The target is a DUF4143 domain-containing protein: MTEQPLRTGDASSLHMRLSALSNLLGGVRYRYASEEKLHAVMAGLMREAGHAFEHEYRLDQHNRADFWLDGLVIEVKVDGSIGDAMRQVERYIGLPQVRGVLLAGTPSWASTPLLKRPAFHGKPFHMVRLQRQAL

The starting nanobody, numbered sequentially rather than by an antibody scheme: QVQLQESGGGLVQPGGSLRLSCAASGSSFTFLSAGWYRQTPGNQRELVATILAGGATKYADSLKGRFTISRENAENTVYLQMNSLKPEDTAIYYCKYRVIGDDGKEYDYWGQGTQVTVSS

This is the structural model for those sequences.
Amino acid sequence: MTEQPLRTGDASSLHMRLSALSNLLGGVRYRYASEEKLHAVMAGLMREAGHAFEHEYRLDQHNRADFWLDGLVIEVKVDGSIGDAMRQVERYIGLPQVRGVLLAGTPSWASTPLLKRPAFHGKPFHMVRLQRQAL
Amino acid sequence: QVQLQESGGGLVQPGGSLRLSCAASGSSFTFLSAGWYRQTPGNQRELVATILAGGATKYADSLKGRFTISRENAENTVYLQMNSLKPEDTAIYYCKYRVIGDDGKEYDYWGQGTQVTVSS
């Protein structure tokens, strides 16, 4: 990508932020007994890496992001279909305050190459697989 | 409870090298980060180096590339390789782990410290 300094909010900067989050969150194996504890590990990783975020952030009356990072949504999926997950991503992308989305999933479909870096109407989208370590 | 065992300290001449180790044992946990700190009498502990679960590292600027932090996942051990040691590196070195336990809560664990003495 370009070596020029990028401003927060530029599409290239947003892709870089999503890529950094994807590498961070996808680079470890998770130990957890519940989805709540999975979120706690993800929050811990992001906090230790210096990311500012809100957990369970209400975007509007009908939408709540699992994690919100200054315009970026991280949506966590532990089950369900890729189709349902992508419909939810499309809903986030439709919100004016949302500038990009990271879909983080434990199901194997989260590793699908075809969904790694599609752009939704110019808003960056990344997907990462969250691998579980047995308790 | 997680226990940390530091080792590798001692007396060394200026220009020499030491490798500190910090092995974690006890209860299962999810590793978030680890770091090395050092302290001289009458001063606060100062950060030397940190390493994150994903492998990213940070160092105090004053080290000028002389120290390297690394982690061996299979052994739950973090290392500090110290090269080109100077008398001002003389201090007690402490390791710290930050982890998430099976209860989902974050915990800090500290080692008891290992003395590094660089004689002039």

Nothing here has been assayed: all structures and effects on binding are a model's predictions.

## Design 1: Ile100→Asp + Asp103→Tyr

If Ile100→Asp + Asp103→Tyr were made in the binder's CDR3, would you expect stronger or weaker binding? Far weaker, by prediction. Ile100 rests against target Val41, while Asp103 only grazes target Lys37. With both replaced, the model cannot place the binder reliably. A charge beside a hydrophobic valine is a likely cause, though the two effects cannot be separated. The starting sequence remains the template, the best design so far, on which the next is built.

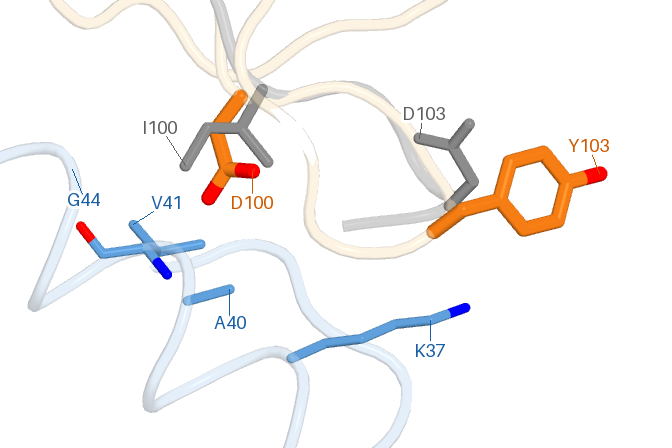
Ile100→Asp + Asp103→Tyr overlaid on the earlier pose, with old side chains gray, new ones orange, and target Lys37, Ala40, Val41 and Gly44 blue. In every panel, a dashed line is a polar contact in that particular model; the text goes by what most predictions agree on, which may be fewer bonds.

## Design 2: Arg98→Met + Ile100→Leu

Is Arg98→Met + Ile100→Leu an upgrade over the template for binding? No, it is a large predicted downgrade. In CDR3, Arg98 lies against target Glu48 and forms a salt bridge with it, which neutral methionine cannot do. Leucine stays hydrophobic but offers target Val41 a different shape. No dependable pose emerges, and either replacement could be responsible.

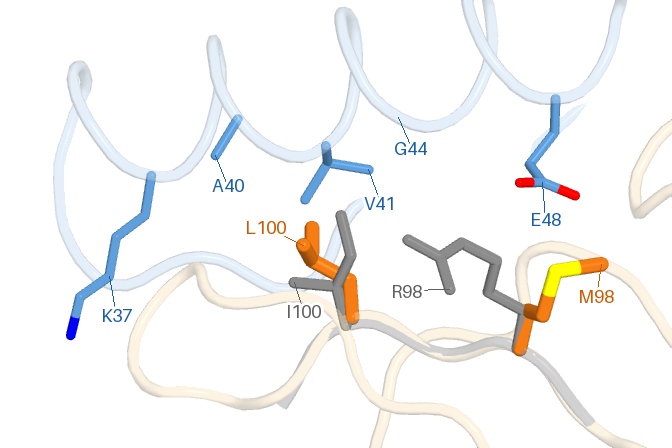
Arg98→Met + Ile100→Leu overlaid on the earlier pose, near target Val41, Gly44 and Glu48.

## Design 3: Leu32→Thr + Ala53→Met

Does Leu32→Thr + Ala53→Met gain affinity? No, predicted affinity drops sharply. Leu32 in CDR1 covers Gly44, Leu45 and Glu48 on a target helix, and Ala53 in CDR2 brushes target Val28 and Leu45. The new design has no settled placement. Threonine may cover too little of the helix, or methionine may crowd its neighbours.

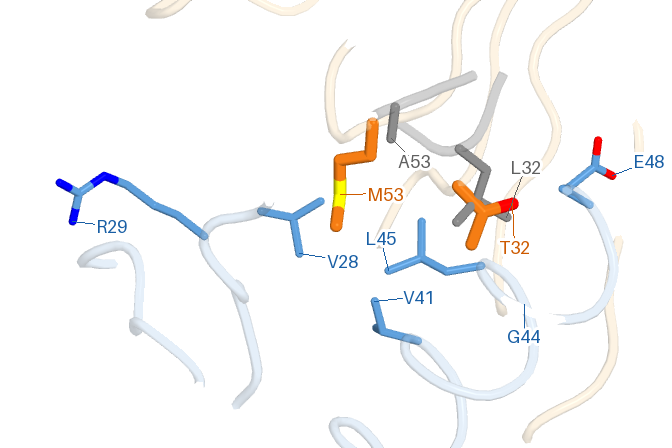
Leu32→Thr + Ala53→Met beside target Val28, Gly44, Leu45 and Glu48.

## Design 4: Thr30→Ile

With Thr30→Ile, would you call the result a stronger or weaker binder? Weaker, the model predicts. Thr30 in CDR1 touches target Val41, and isoleucine keeps that contact while also reaching target Arg31. The added contact does not explain the loss, but the site may prefer a small side chain with a hydroxyl.

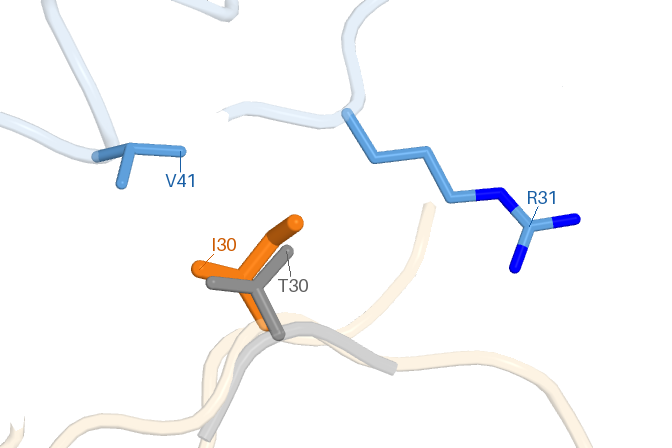
Thr30→Ile with target Arg31 and Val41.

## Design 5: Thr30→Leu

Is Thr30→Leu an upgrade on the template? No, predicted binding is much worse. Where threonine sits against target Val41, leucine leaves the model unsure how the proteins meet. Like isoleucine, it is larger and has no hydroxyl, which suggests that a hydrophobic neighbour does not always leave room for more hydrophobic bulk.

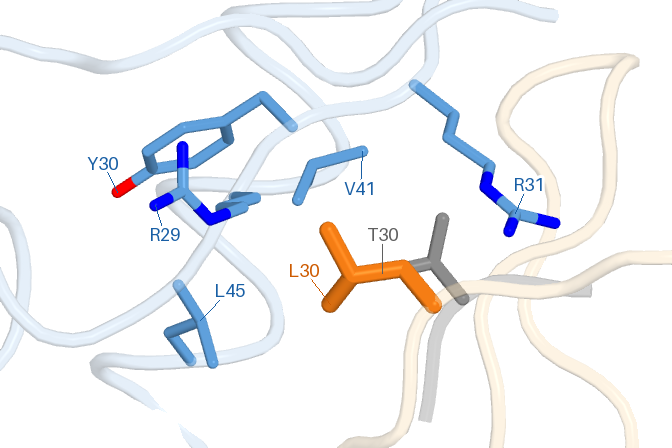
Thr30→Leu among target Arg29, Tyr30, Arg31, Val41 and Leu45.

## Design 6: Leu32→Arg

Is Leu32→Arg a gain-of-affinity replacement? No, it greatly reduces predicted affinity. Arginine might seem a partner for target Glu48, but the leucine it replaces also lies on target Gly44 and Leu45. A long, charged side chain probably suits that nonpolar patch poorly, and no reliable complex forms in the model.

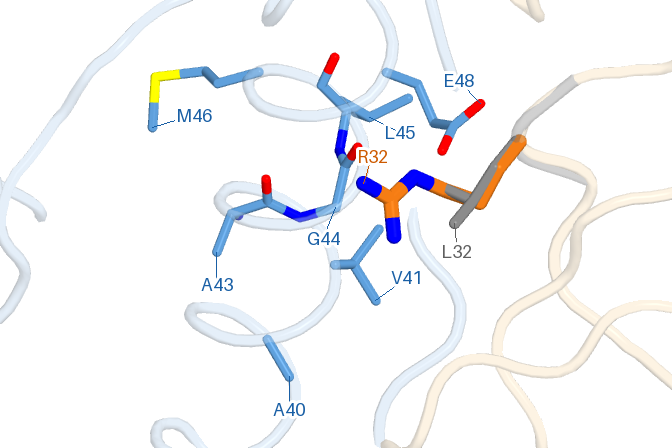
Leu32→Arg overlaid on the earlier pose, near target Val41, Gly44, Leu45 and Glu48.

## Design 7: Leu32→Trp

If Leu32→Trp were made, would the binder be stronger or weaker? Much weaker in the prediction, with its position left uncertain. Target Gly44 has no side chain, so the binder's leucine can nestle close to the helix beside target Leu45. Tryptophan is also hydrophobic, but its broad, rigid rings are probably too big for that space.

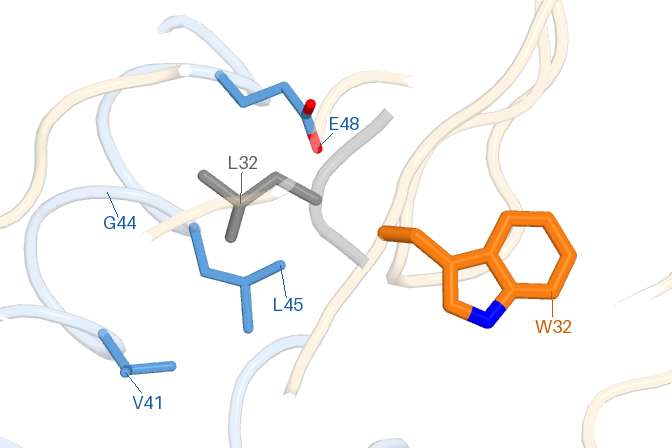
Leu32→Trp with target Val41, Gly44, Leu45 and Glu48.

## Design 8: Thr30→Lys + Ile100→Thr

Does Thr30→Lys + Ile100→Thr upgrade the template's binding? No, the model rates it a steep downgrade and finds no convincing pose. Both original residues lean on target Val41. Lysine brings length and charge, while threonine offers less nonpolar surface than isoleucine, so either could spoil the fit around that valine.

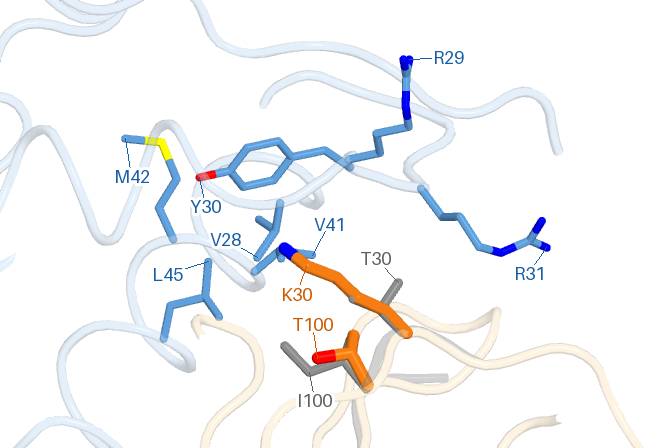
Thr30→Lys + Ile100→Thr overlaid on the earlier pose, near target Val28, Arg31, Val41 and Leu45.

## Design 9: Asp102→Tyr

Is Asp102→Tyr a gain-of-affinity replacement? Yes, predicted affinity improves. Asp102 in CDR3 forms a salt bridge with target Arg31. Tyrosine instead lies against target Tyr32, Ala33 and Leu135, and its backbone hydrogen-bonds to that of Ala33. This broader contact seems to outweigh losing both the bridge and binder Leu32's contact with target Glu48. This design becomes the template.

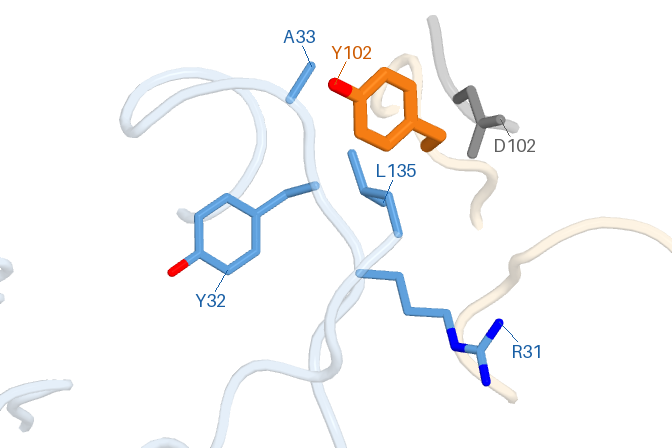
Asp102→Tyr with target Arg31, Tyr32, Ala33 and Leu135.

## Design 10: Phe31→Pro + Tyr102→Arg

Would Phe31→Pro + Tyr102→Arg give a stronger or weaker binder? A far weaker one is predicted, with no trustworthy placement. Phe31 only skims target Val28 and Leu45, but proline could distort CDR1. Arginine removes the ring that meets target Tyr32, Ala33 and Leu135, and puts a positive charge near target Arg31. Neither replacement can be blamed alone.

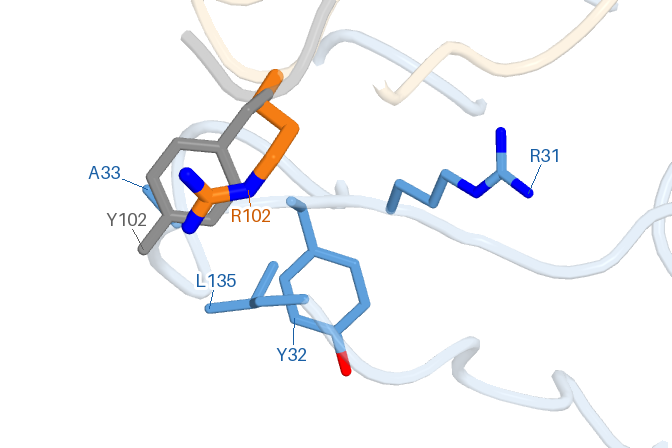
Tyr102→Arg with target Arg31, Tyr32, Ala33 and Leu135.

## Design 11: Thr30→Ser + Ile100→Val

Is Thr30→Ser + Ile100→Val an upgrade over the template? Yes, predicted binding improves. In the current template, Thr30 touches target Val28 and Val41 and hydrogen-bonds to the backbone of target Arg31. Serine keeps all but the Val28 contact, and Val100, like isoleucine, meets Val41. Target Glu48 regains contact with binder Leu32 and loses its packing against binder Ser33.

Each side chain sheds one carbon while keeping its chemistry, which may ease the fit around Val41. The credit belongs to the pair, and both enter the template.

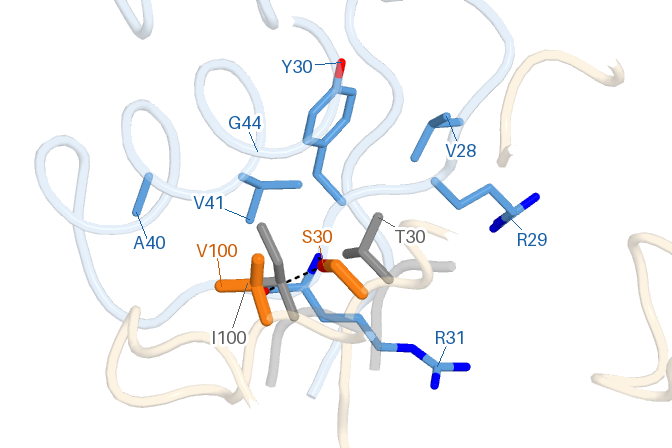
Thr30→Ser + Ile100→Val near target Val28, Arg31, Ala40 and Val41.

## Design 12: Gly104→Pro

Does Gly104→Pro bring a gain in affinity? Yes, modelled affinity rises. Gly104 in CDR3 hardly reaches target Lys37 and Ala40, whereas proline's ring sits against both and against Glu36 on the same helix. Proline may also stiffen the loop in a useful shape.

Elsewhere, binder Val100 gains target Lys37, and binder Ser33 and Arg98 settle against target Glu48 as Leu32 leaves it. Binder Tyr102 loses contact with target Arg31 and Tyr32. Pro104 is carried forward.

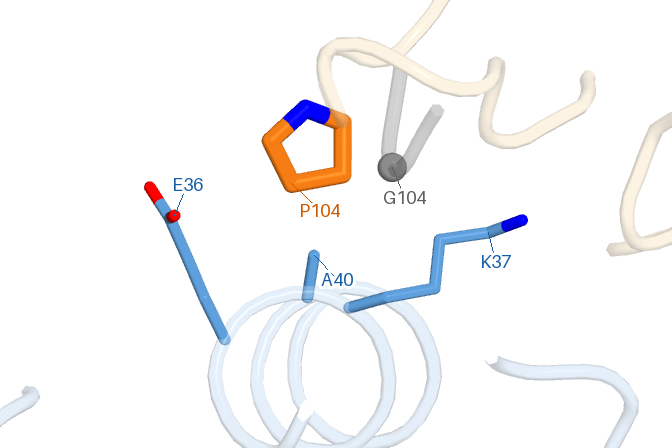
Gly104→Pro with target Glu36, Lys37 and Ala40.

## Design 13: Arg98→Tyr

If Arg98→Tyr were made, would you expect a stronger or weaker binder? Far weaker, according to the model, which no longer settles on a pose. Tyrosine has bulk but lacks the positive charge that pairs arginine with target Glu48. Together with the earlier methionine design, this suggests that the salt bridge anchors the interface.

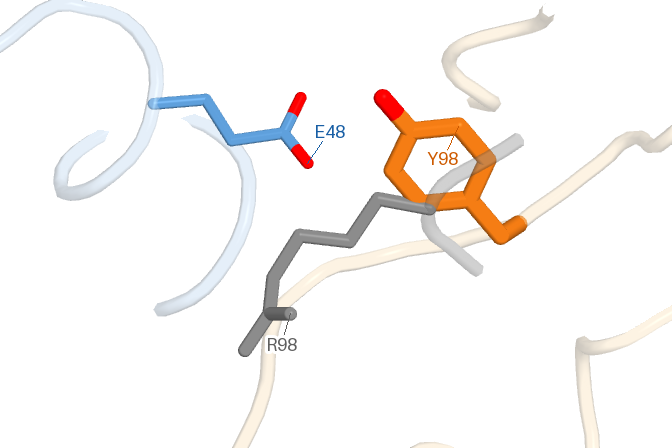
Arg98→Tyr beside target Glu48.

## Design 14: Ser28→Thr

Is Ser28→Thr an upgrade for binding? No, it is predicted to be a sideways move. Ser28 in CDR1 hydrogen-bonds to target Arg31, while threonine makes no lasting contact with the target. That bond apparently contributes little, perhaps because water can replace it. The template keeps serine.

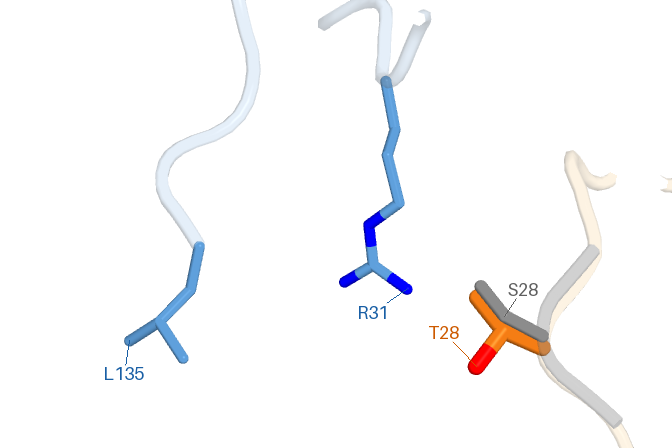
Ser28→Thr with target Arg31 and Leu135.

## Design 15: Leu32→Ser

Is Leu32→Ser a gain-of-affinity replacement? No, computed affinity falls a long way. Serine trades leucine's packing against target Gly44 and Leu45 for a hydrogen bond to target Glu48, and the binder shifts. Its Ser30 now bonds to the backbone of target Arg29 instead of Arg31, and its Lys58 to the backbone of Glu48. Binder Ser33 and Val100 lose their packing against target Glu48 and Lys37, respectively. The new hydrogen bonds seem a poor exchange for the hydrophobic fit.

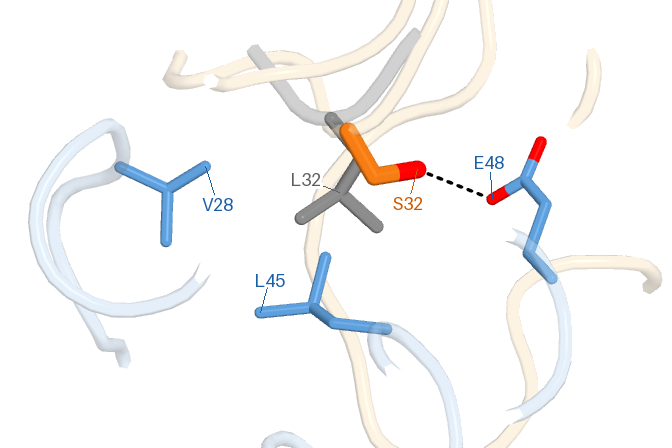
Leu32→Ser with the old binder overlaid on the new pose, near target Val28, Leu45 and Glu48.

## Design 16: Tyr102→Asp

With Tyr102→Asp, would you call the binder stronger or weaker? Stronger, by prediction, even though this restores the starting residue. In the current template, Tyr102 has lost its earlier contacts and merely grazes target Lys37. Aspartate forms a salt bridge with that lysine, rather than with its original partner, target Arg31. The intervening replacements have probably changed what position 102 can reach, so an earlier choice is worth revisiting. Asp102 joins the template.

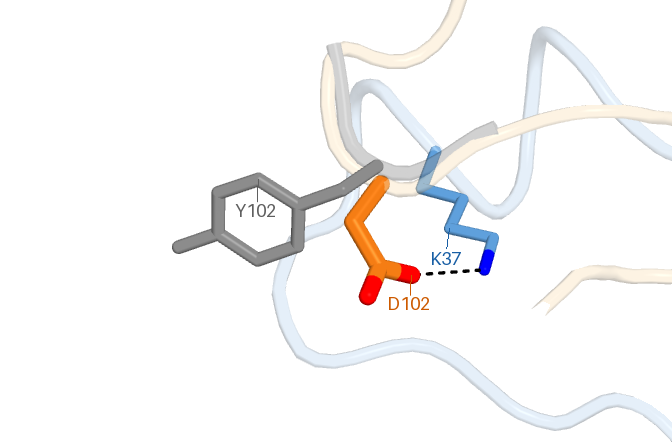
Tyr102→Asp beside target Lys37.

## Design 17: Glu106→Asp

Is Glu106→Asp an upgrade over the template? No, it is a downgrade in predicted binding. Either acid at this CDR3 position forms a salt bridge with target Arg47, but with aspartate, binder Ser30 loses a hydrogen bond to target Lys37. The shorter side chain may keep its bridge at the expense of the fit elsewhere. Glu106 stays.

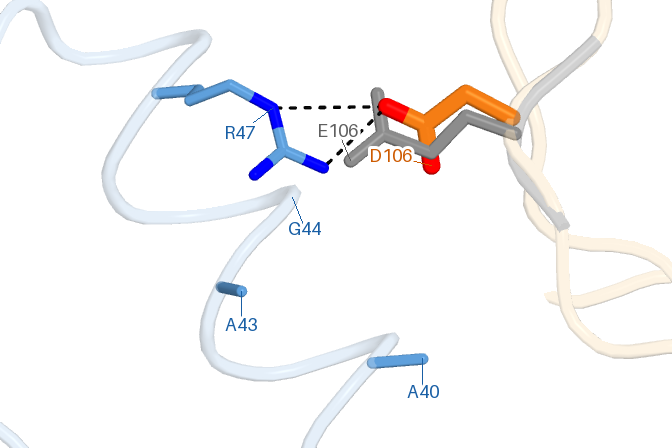
Glu106→Asp with target Ala40, Ala43, Gly44 and Arg47.

## Design 18: Leu32→His

Does Leu32→His gain affinity? No, expected affinity is far lower, and the binder's placement becomes doubtful. Histidine is close to leucine in size but flat and polar, so it probably cannot reproduce the snug contact with target Gly44 and Leu45. The template keeps leucine.

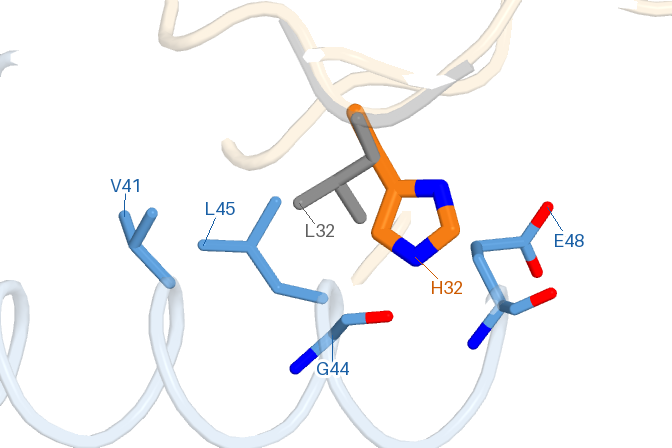
Leu32→His overlaid on the earlier pose, near target Val41, Gly44, Leu45 and Glu48.

## What the target asks of a binder

The best design overall comes from Design 16. It differs from the start by Thr30→Ser + Ile100→Val + Gly104→Pro and is predicted to bind far better, with a confidently modelled interface.

Its sequence is: QVQLQESGGGLVQPGGSLRLSCAASGSSFSFLSAGWYRQTPGNQRELVATILAGGATKYADSLKGRFTISRENAENTVYLQMNSLKPEDTAIYYCKYRVVGDDPKEYDYWGQGTQVTVSS

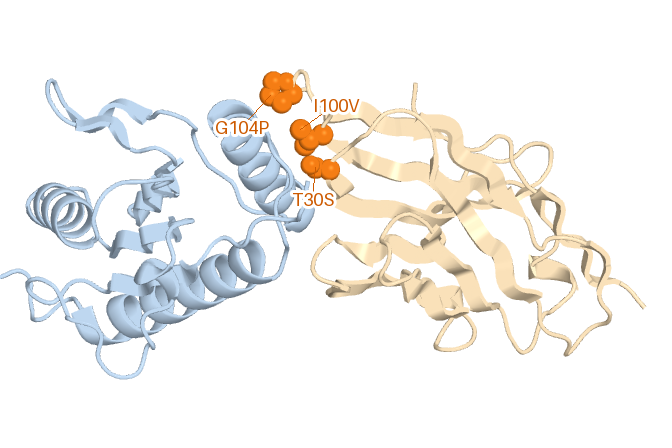
The whole final complex, with the target pale blue, the binder pale orange and the side chains that differ from the start as orange spheres.

The predictions favor compact side chains along the target helix from Glu36 to Ala49. Binder Leu32 covers target Gly44 and Leu45, binder Val100 and Pro104 share the surface from target Glu36 to Val41, and binder Leu52 meets target Glu48 and Ala49. Small hydroxyl residues supply hydrogen bonds, from Ser30 to target Lys37 and the Arg31 backbone, and from Ser33 to target Glu48.

Around this core, they favor matched charges with enough reach: Arg98 for target Glu48, Glu106 for target Arg47 and, in the final loop, Asp102 for target Lys37. They disfavor polar, charged or oversized substitutes for Leu32, larger side chains at position 30, removing the charge at 98 and shortening the acid at 106. Polar residues at 100 also look risky, though they appear only alongside other replacements.